# Shaping a nanobody against a BrnT family toxin

The surface this nanobody covers on its target, a bacterial BrnT family toxin, is a patch of β-strands bordered by loops and helices. It mixes hydrophobic side chains with charged ones and offers backbone groups for hydrogen bonding.

Target sequence: MVKQHWIDHAIFKWDEAKAESNRRKHGVGFEQAVSAFDDPCALVRYDAAHSQEEDRFHLLGMVGTTLVLLVVFTEQDVIRIISARKATRQEVRYYERHR

Starting nanobody: EVQLVESGGGLVQAGDSLRLSCTASGRTSSPVGMAWFRQAPGKEREFVSVINTILGRTDYADSVRGRFSISADSAKNTVYLQMNSLKPEDTAVYYCAVITSGRLSGGYRPSEYDHWGQGTQVTVSS

Predicted complex (target, then binder):
Amino acid sequence: MVKQHWIDHAIFKWDEAKAESNRRKHGVGFEQAVSAFDDPCALVRYDAAHSQEEDRFHLLGMVGTTLVLLVVFTEQDVIRIISARKATRQEVRYYERHR
Amino acid sequence: EVQLVESGGGLVQAGDSLRLSCTASGRTSSPVGMAWFRQAPGKEREFVSVINTILGRTDYADSVRGRFSISADSAKNTVYLQMNSLKPEDTAVYYCAVITSGRLSGGYRPSEYDHWGQGTQVTVSS
Repeated sequence: MVKQHWIDHAIFKWDEAKAESNRRKHGVGFEQAVSAFDDPCALVRYDAAHSQEEDRFHLLGMVGTTLVLLVVFTEQDVIRIISARKATRQEVRYYERHR
Repeated sequence: EVQLVESGGGLVQAGDSLRLSCTASGRTSSPVGMAWFRQAPGKEREFVSVINTILGRTDYADSVRGRFSISADSAKNTVYLQMNSLKPEDTAVYYCAVITSGRLSGGYRPSEYDHWGQGTQVTVSS
């Protein structure tokens, strides 16, 4: 099943089975992952190593006041969330250094 | 490496419209943000407009707001600047720029951009 959300005219979609698997593995919901895109300081980069058939990106973004997530997604007409997890300590330091 | 090629510049009369294009070429990273800057003789390069290609968010310098419109075609790695109601003070070299990684919001300072085009001249006569 595909879910849809909107931020600033962007449409977010994901596979619900992947969302449930991600919650079990990482304790992170894809709804939380969408919230990370509201972070004006979020850092995005292109993942050339995994962008063979679709462009794949990584976002480091804060949810609330303390939680930084790493979100893997693709983008064409819509943003499709692939996975989300808590950022590592190194990733948090990188995020804070480049805000 | 990313190569940016601007086109669409030229000489026009005040009140005319002009559409600039900028295409990213080469086997490169997809951009996260794309922008137009401009530089008039004897002046510093100034921000004109930006588009975040992930969220589709746009912004404009106050001097062009309501007259210029930025858009992107992500399938072609191309950004456009539609310039309406042109004035002599819009005369400048227009530069396209891209960010391949960076903040989801921002893009107002030249120092944020990884790659720049060679520029295209826009001249608006009175």

Every structure and effect described here comes from computer prediction, and none from a binding experiment. Residues are numbered sequentially along each chain, without an antibody numbering scheme. Each candidate is built from the current lead, initially the starting nanobody, and compared with it. Replacements are always in the binder, and carry forward only when the lead changes.

## The strand face and its borders

What happens with S29D in CDR1 and L55K in CDR2? The pair brings a predicted loss. Binder S29 rests against target Y46, while L55 grazes a largely hydrophobic patch including target I7, F12, F37 and I79. Charges may suit these surroundings poorly, but the candidate has no reliable pose and neither replacement is tested alone.

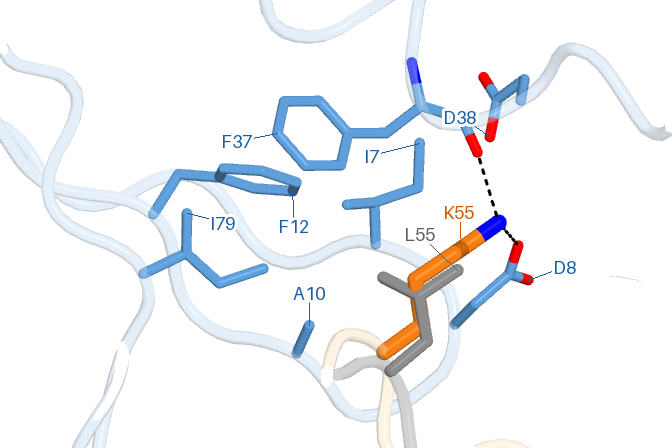
L55K near target I7, F12, F37 and I79, with the old side chain gray, the new one orange and target residues blue. Dashes in these pictures mark polar contacts in a single prediction; the text follows the consensus of the predictions, so the two can differ.

How do S30E in CDR1 and I54V in CDR2 fare? The predicted loss is large, and the model cannot place the binder with confidence. In the lead, S30 lies against target Y46 and F57 and hydrogen-bonds to target D55, which could repel a glutamate. Binder I54 meets target F57 and F73, which the shorter valine may struggle to reach. Either could be responsible.

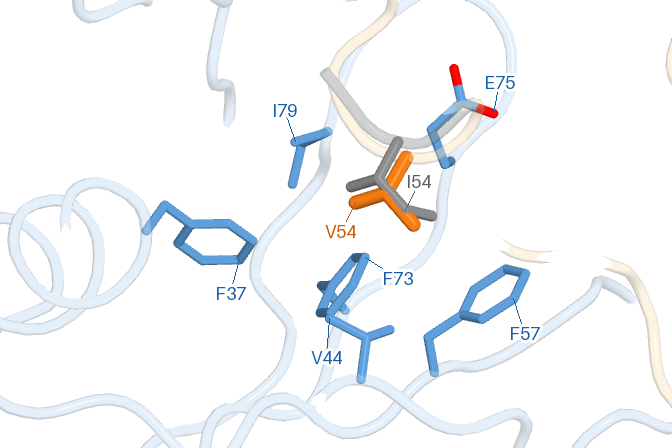
I54V with target V44, F57 and F73.

What about R103L, alone in CDR3? It gives a large predicted loss. The arginine lies along target C41 and L43, whereas the leucine candidate finds no dependable pose. Leucine might seem suited to such neighbors, so the contacts do not explain this result.

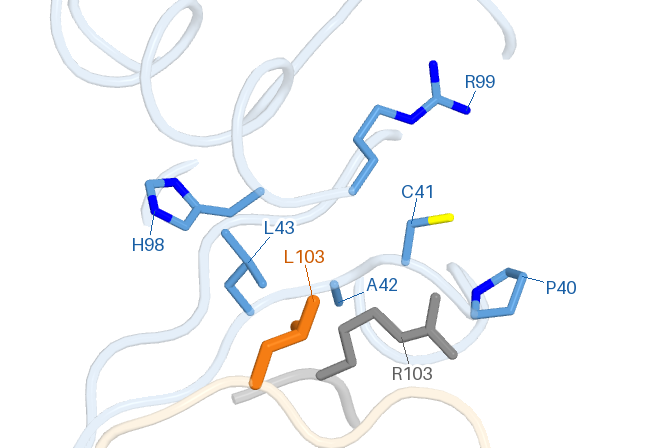
R103L, laid onto the earlier design's pose, with target C41, L43 and H98.

Does L55M in CDR2 make a difference? The prediction is essentially unchanged. Flexible methionine settles against target I7, A10, F12 and F37, which leucine only brushes. Closer contact here evidently need not improve the design.

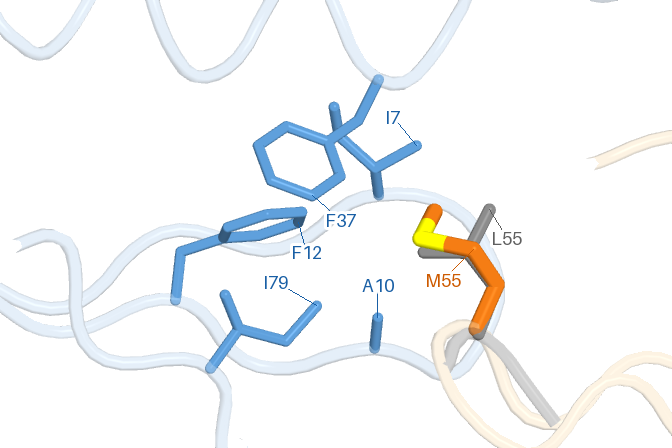
L55M with target I7, A10, F12 and F37.

## Around the target's V44 strand

What follows from S101Y, R103K and S105K together in CDR3? They yield a predicted gain, and this candidate becomes the current lead. Serine 101 meets target R45, and tyrosine adds target V44 and Y94. Lysine 103 sits more loosely than arginine did. Lysine 105 trades serine's contact with target P40 for hydrogen bonds to the backbone of target F37 and D38. Broader packing and new bonds could both help, but the credit belongs to the set.

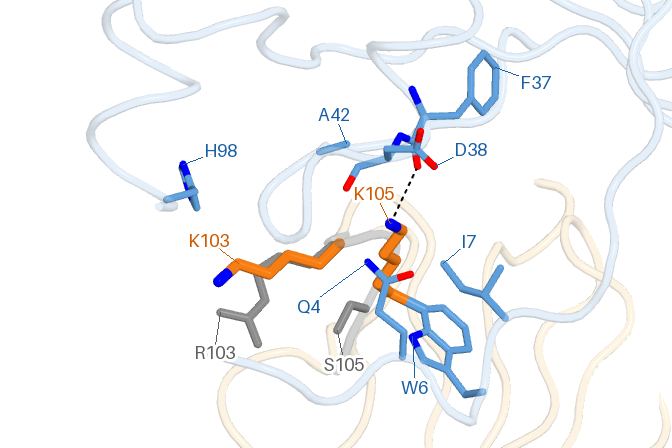
R103K and S105K with target F37, D38, A42 and H98.

How does CDR3 take T100Y and G102W? A large loss is predicted, with no trustworthy pose. Binder T100 only skims target V44, R45 and Y46, but G102 makes a backbone-to-backbone hydrogen bond with target V44. Such pairing needs the chains close together, and two bulky rings may crowd it.

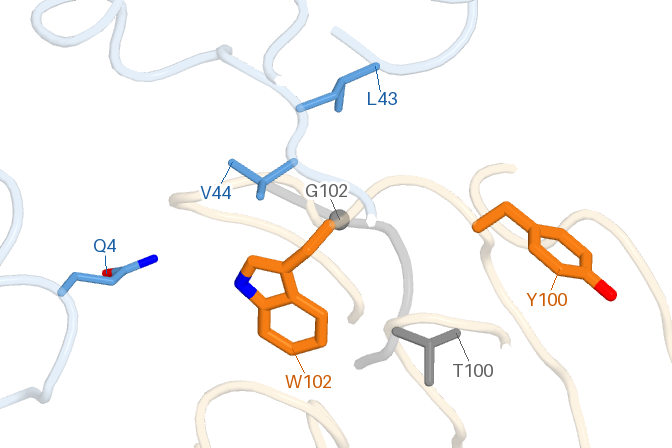
G102W and T100Y with target L43 and V44.

And I54V in CDR2 combined with Y101I in CDR3? This brings a large predicted loss. Valine 54 keeps target F73 but gives up V44 and F57, while isoleucine 101 keeps target R45 but gives up V44 and Y94. Both withdraw from the same strand residue, plausibly thinning the hydrophobic center of the interface.

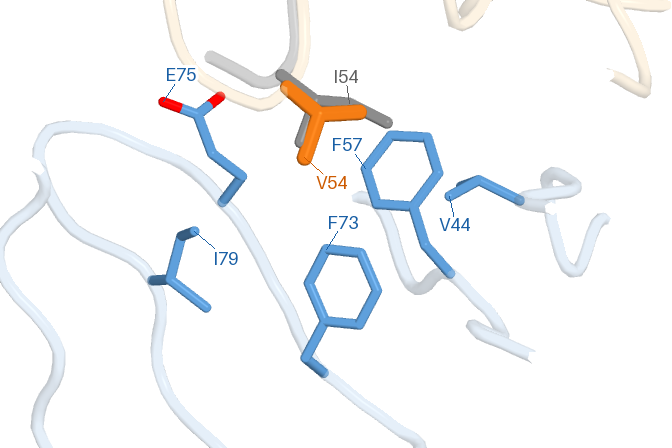
I54V with target V44, F57 and F73.

What do R57F in CDR2 and L104M in CDR3 do? The model predicts a large loss and no convincing pose. Binder R57 lies against target D8, an acid that phenylalanine cannot complement. Binder L104 fits against target F37 and V44 while its backbone bonds to that of target A42. Methionine may fill that space less well, though the two effects cannot be separated.

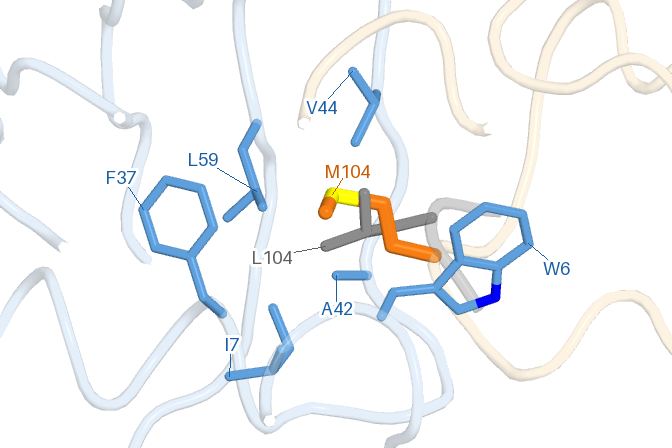
L104M with target F37, A42, V44 and L59.

## The rim of the interface

What comes of S30I in CDR1 with L55F in CDR2? Predicted performance holds level. Isoleucine 30 retains target Y46 and adds D55, and phenylalanine 55 leans on target I7, E75 and I79, where leucine made only glancing contacts. Elsewhere, binder V32, I54 and K103 pick up target R45, E75 and C41, respectively. Again, extra packing brings no clear benefit.

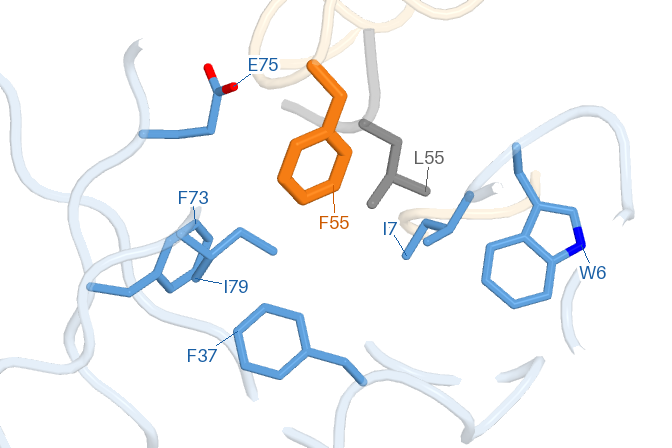
L55F with target I7, E75 and I79.

How does K103P in CDR3 compare? There is no real predicted change. Lysine lightly touches target P40 through L43, H98 and R99, while proline brushes only A42 and L43. This lead apparently needs neither charge nor length at 103, which leaves the earlier leucine result unexplained.

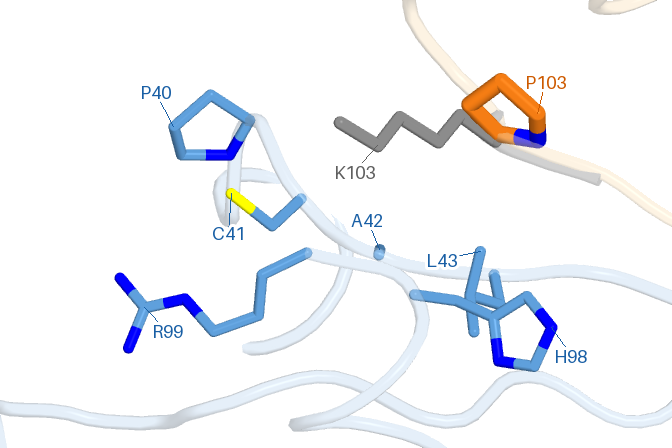
K103P with target A42, L43, H98 and R99.

Does D59E in CDR2 matter? The predicted outcome is a draw. Neither acid makes lasting contact with the target, so the added length probably has nothing to act on.

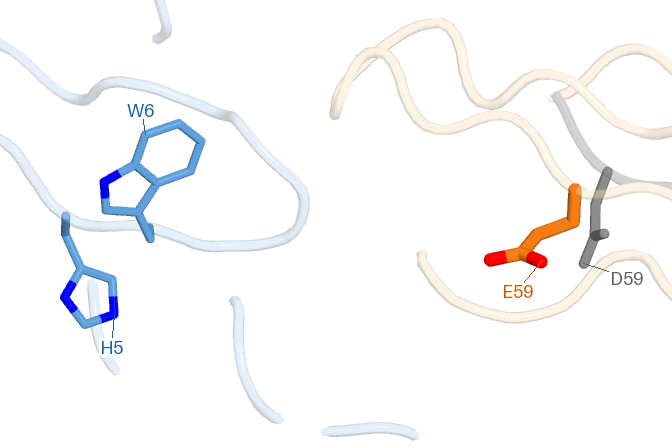
D59E with target H5 and W6.

## The target's P40 loop, helices and adjoining strands

Where do Y101T, K103H and K105S take CDR3? They lead to a predicted loss. Histidine 103 packs against target C41 and L43 and bonds to the backbone of target H98. Serine 105 bonds to the backbone of target P40 in place of F37 and D38. Threonine 101, however, keeps only target R45, dropping V44 and Y94. That may outweigh the new contacts, but no single replacement is isolated.

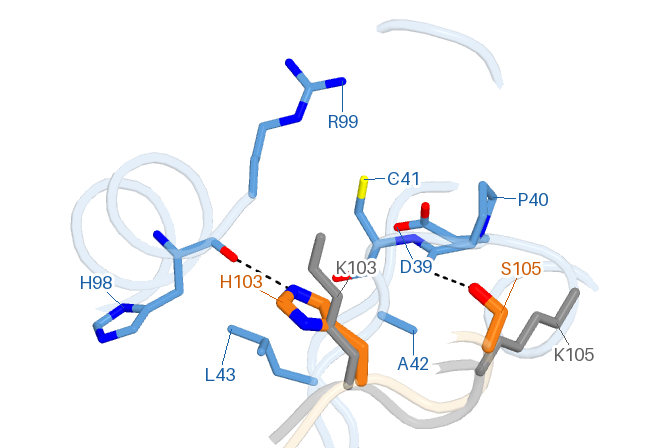
K103H and K105S with target P40, C41, L43 and H98.

What if the only replacement is K105G in CDR3? The result is a predicted gain, making this the current lead. Lysine's bonds to target F37 and D38 give way to a backbone-to-backbone hydrogen bond with target P40. Binder Y101 now also bonds to target Y94, and K103 reaches target C41 and bonds to the backbone of H98. Glycine's conformational freedom may let the whole loop seat better.

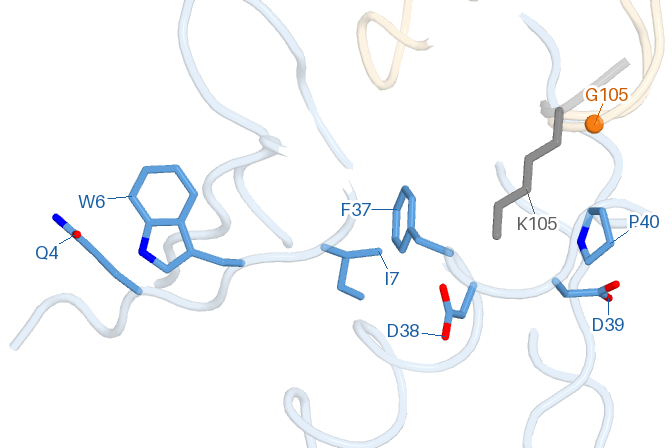
K105G with target F37, D38 and P40.

How do T100K and L104F in CDR3 turn out? The predicted loss is large, and the binder adopts a different pose. Lysine 100 loses threonine's light contacts. Leucine 104 nestles among target F37, A42, V44 and L59, but phenylalanine lies against target L43, V44, R45, H58, L60 and Y94, without the backbone bond to A42. The ring may be too big for the original site, although T100K could contribute.

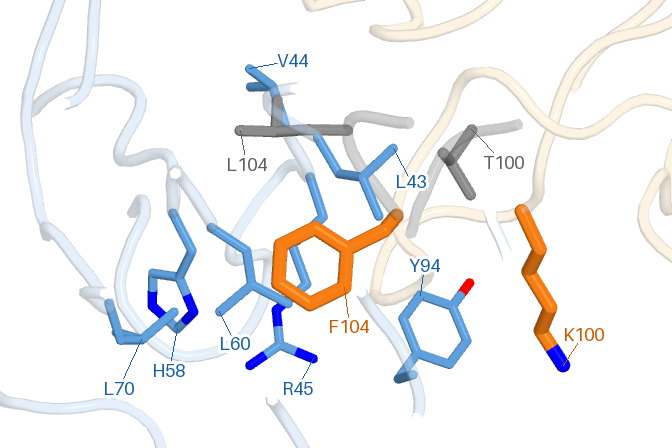
L104F and T100K, with the old binder laid onto the new pose, beside target L43, V44, R45 and Y94.

What is the effect of L55P in CDR2? A large predicted loss follows. Leucine grazes target A10, F37 and I79, whereas proline presses on target W6 and I79. Binder V32 and L104 gain target R45 and W6, respectively, but the bond from binder Y101 to target Y94 disappears. Since methionine and phenylalanine were tolerated at 55, proline's constrained backbone may be distorting the loop and shifting the fit.

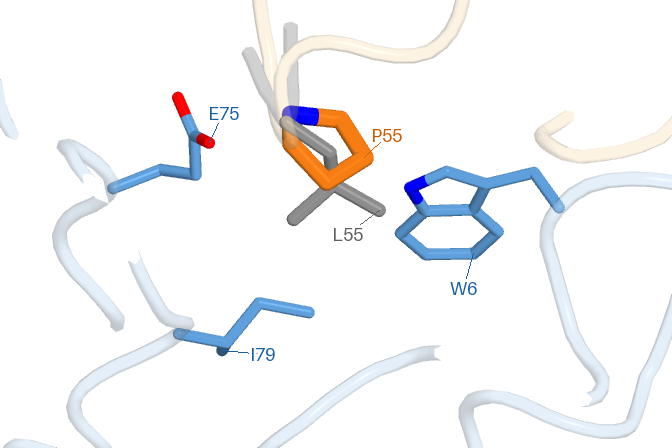
L55P, with the old binder laid onto the new pose, beside target W6, E75 and I79.

What about I99M and Y101E in CDR3? The prediction shows a gain, and both enter the current lead. Binder position 99 has no steady target contact either way. Glutamate 101 sheds tyrosine's packing on target L43, V44 and Y94, yet stays against R45 and still hydrogen-bonds to Y94. A negative charge beside arginine could help, as could an indirect effect of methionine on the loop.

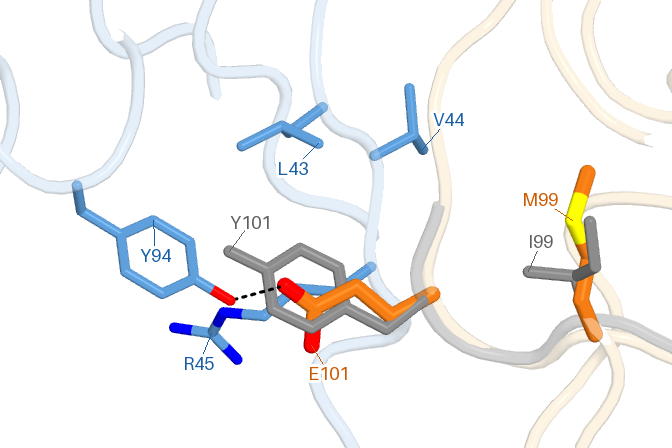
Y101E and I99M with target L43, V44, R45 and Y94.

How does E101I in CDR3 then fare? It leaves the prediction about where it was. Isoleucine keeps the contact with target R45 and loses the bond to Y94, so neither that bond nor the charge appears essential. This also casts suspicion on I54V in the earlier pairing with Y101I, though the surrounding sequence has since changed.

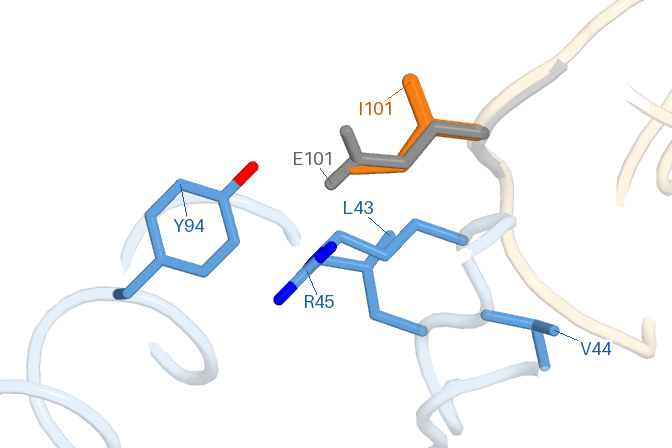
E101I with target R45 and Y94.

What happens with R57S in CDR2 and G102I in CDR3? Together they produce a large predicted loss. Serine 57 drops arginine's faint contact with target D8. Isoleucine 102 preserves the backbone bond to target V44, but binder I54 loses V44 while binder V32 gains target F57. A branched side chain at 102 may nudge the loops out of place, though the contacts explain little of so large a loss.

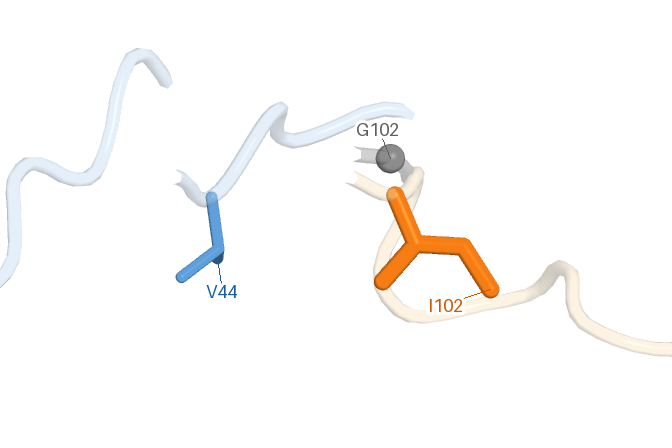
G102I with target V44.

## The assembled interface

The best design carries I99M, S101E, R103K and S105G, all in CDR3. It shows a large predicted gain over the starting nanobody, and its interface is modelled with confidence.

Final nanobody: EVQLVESGGGLVQAGDSLRLSCTASGRTSSPVGMAWFRQAPGKEREFVSVINTILGRTDYADSVRGRFSISADSAKNTVYLQMNSLKPEDTAVYYCAVMTEGKLGGGYRPSEYDHWGQGTQVTVSS

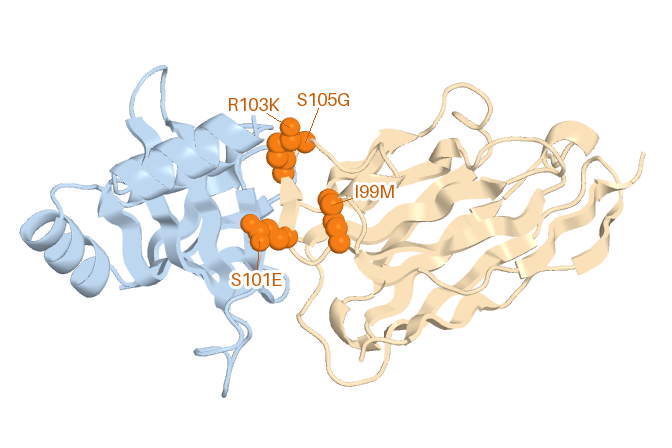
The whole final complex, with the target pale blue, the binder pale orange and side chains that differ from the start shown as orange spheres.

The predictions favor a CDR3 whose backbone pairs with the target: binder G102 with target V44, L104 with A42, and G105 with P40. They favor glycine at 102 and 105, and leucine at 104 to fit among target F37, V44 and L59. In CDR2, binder I54 supplies hydrophobic reach to target V44, F57 and F73. In CDR1, binder S29 and S30 cover target Y46, with S30 bonding to D55, while V32 meets target V44.

There is more latitude at binder 101, where glutamate or isoleucine can lie against target R45, and at 103, where lysine reaches target C41, H98 and R99 but proline was tolerated in an earlier lead. On their own, L55P and R103L each bring large predicted losses. The predictions also discourage bulk at binder 100 and 102, replacing L104 or R57, shortening I54, and adding charges at 29, 30 or 55, although those warnings all rest on combined replacements.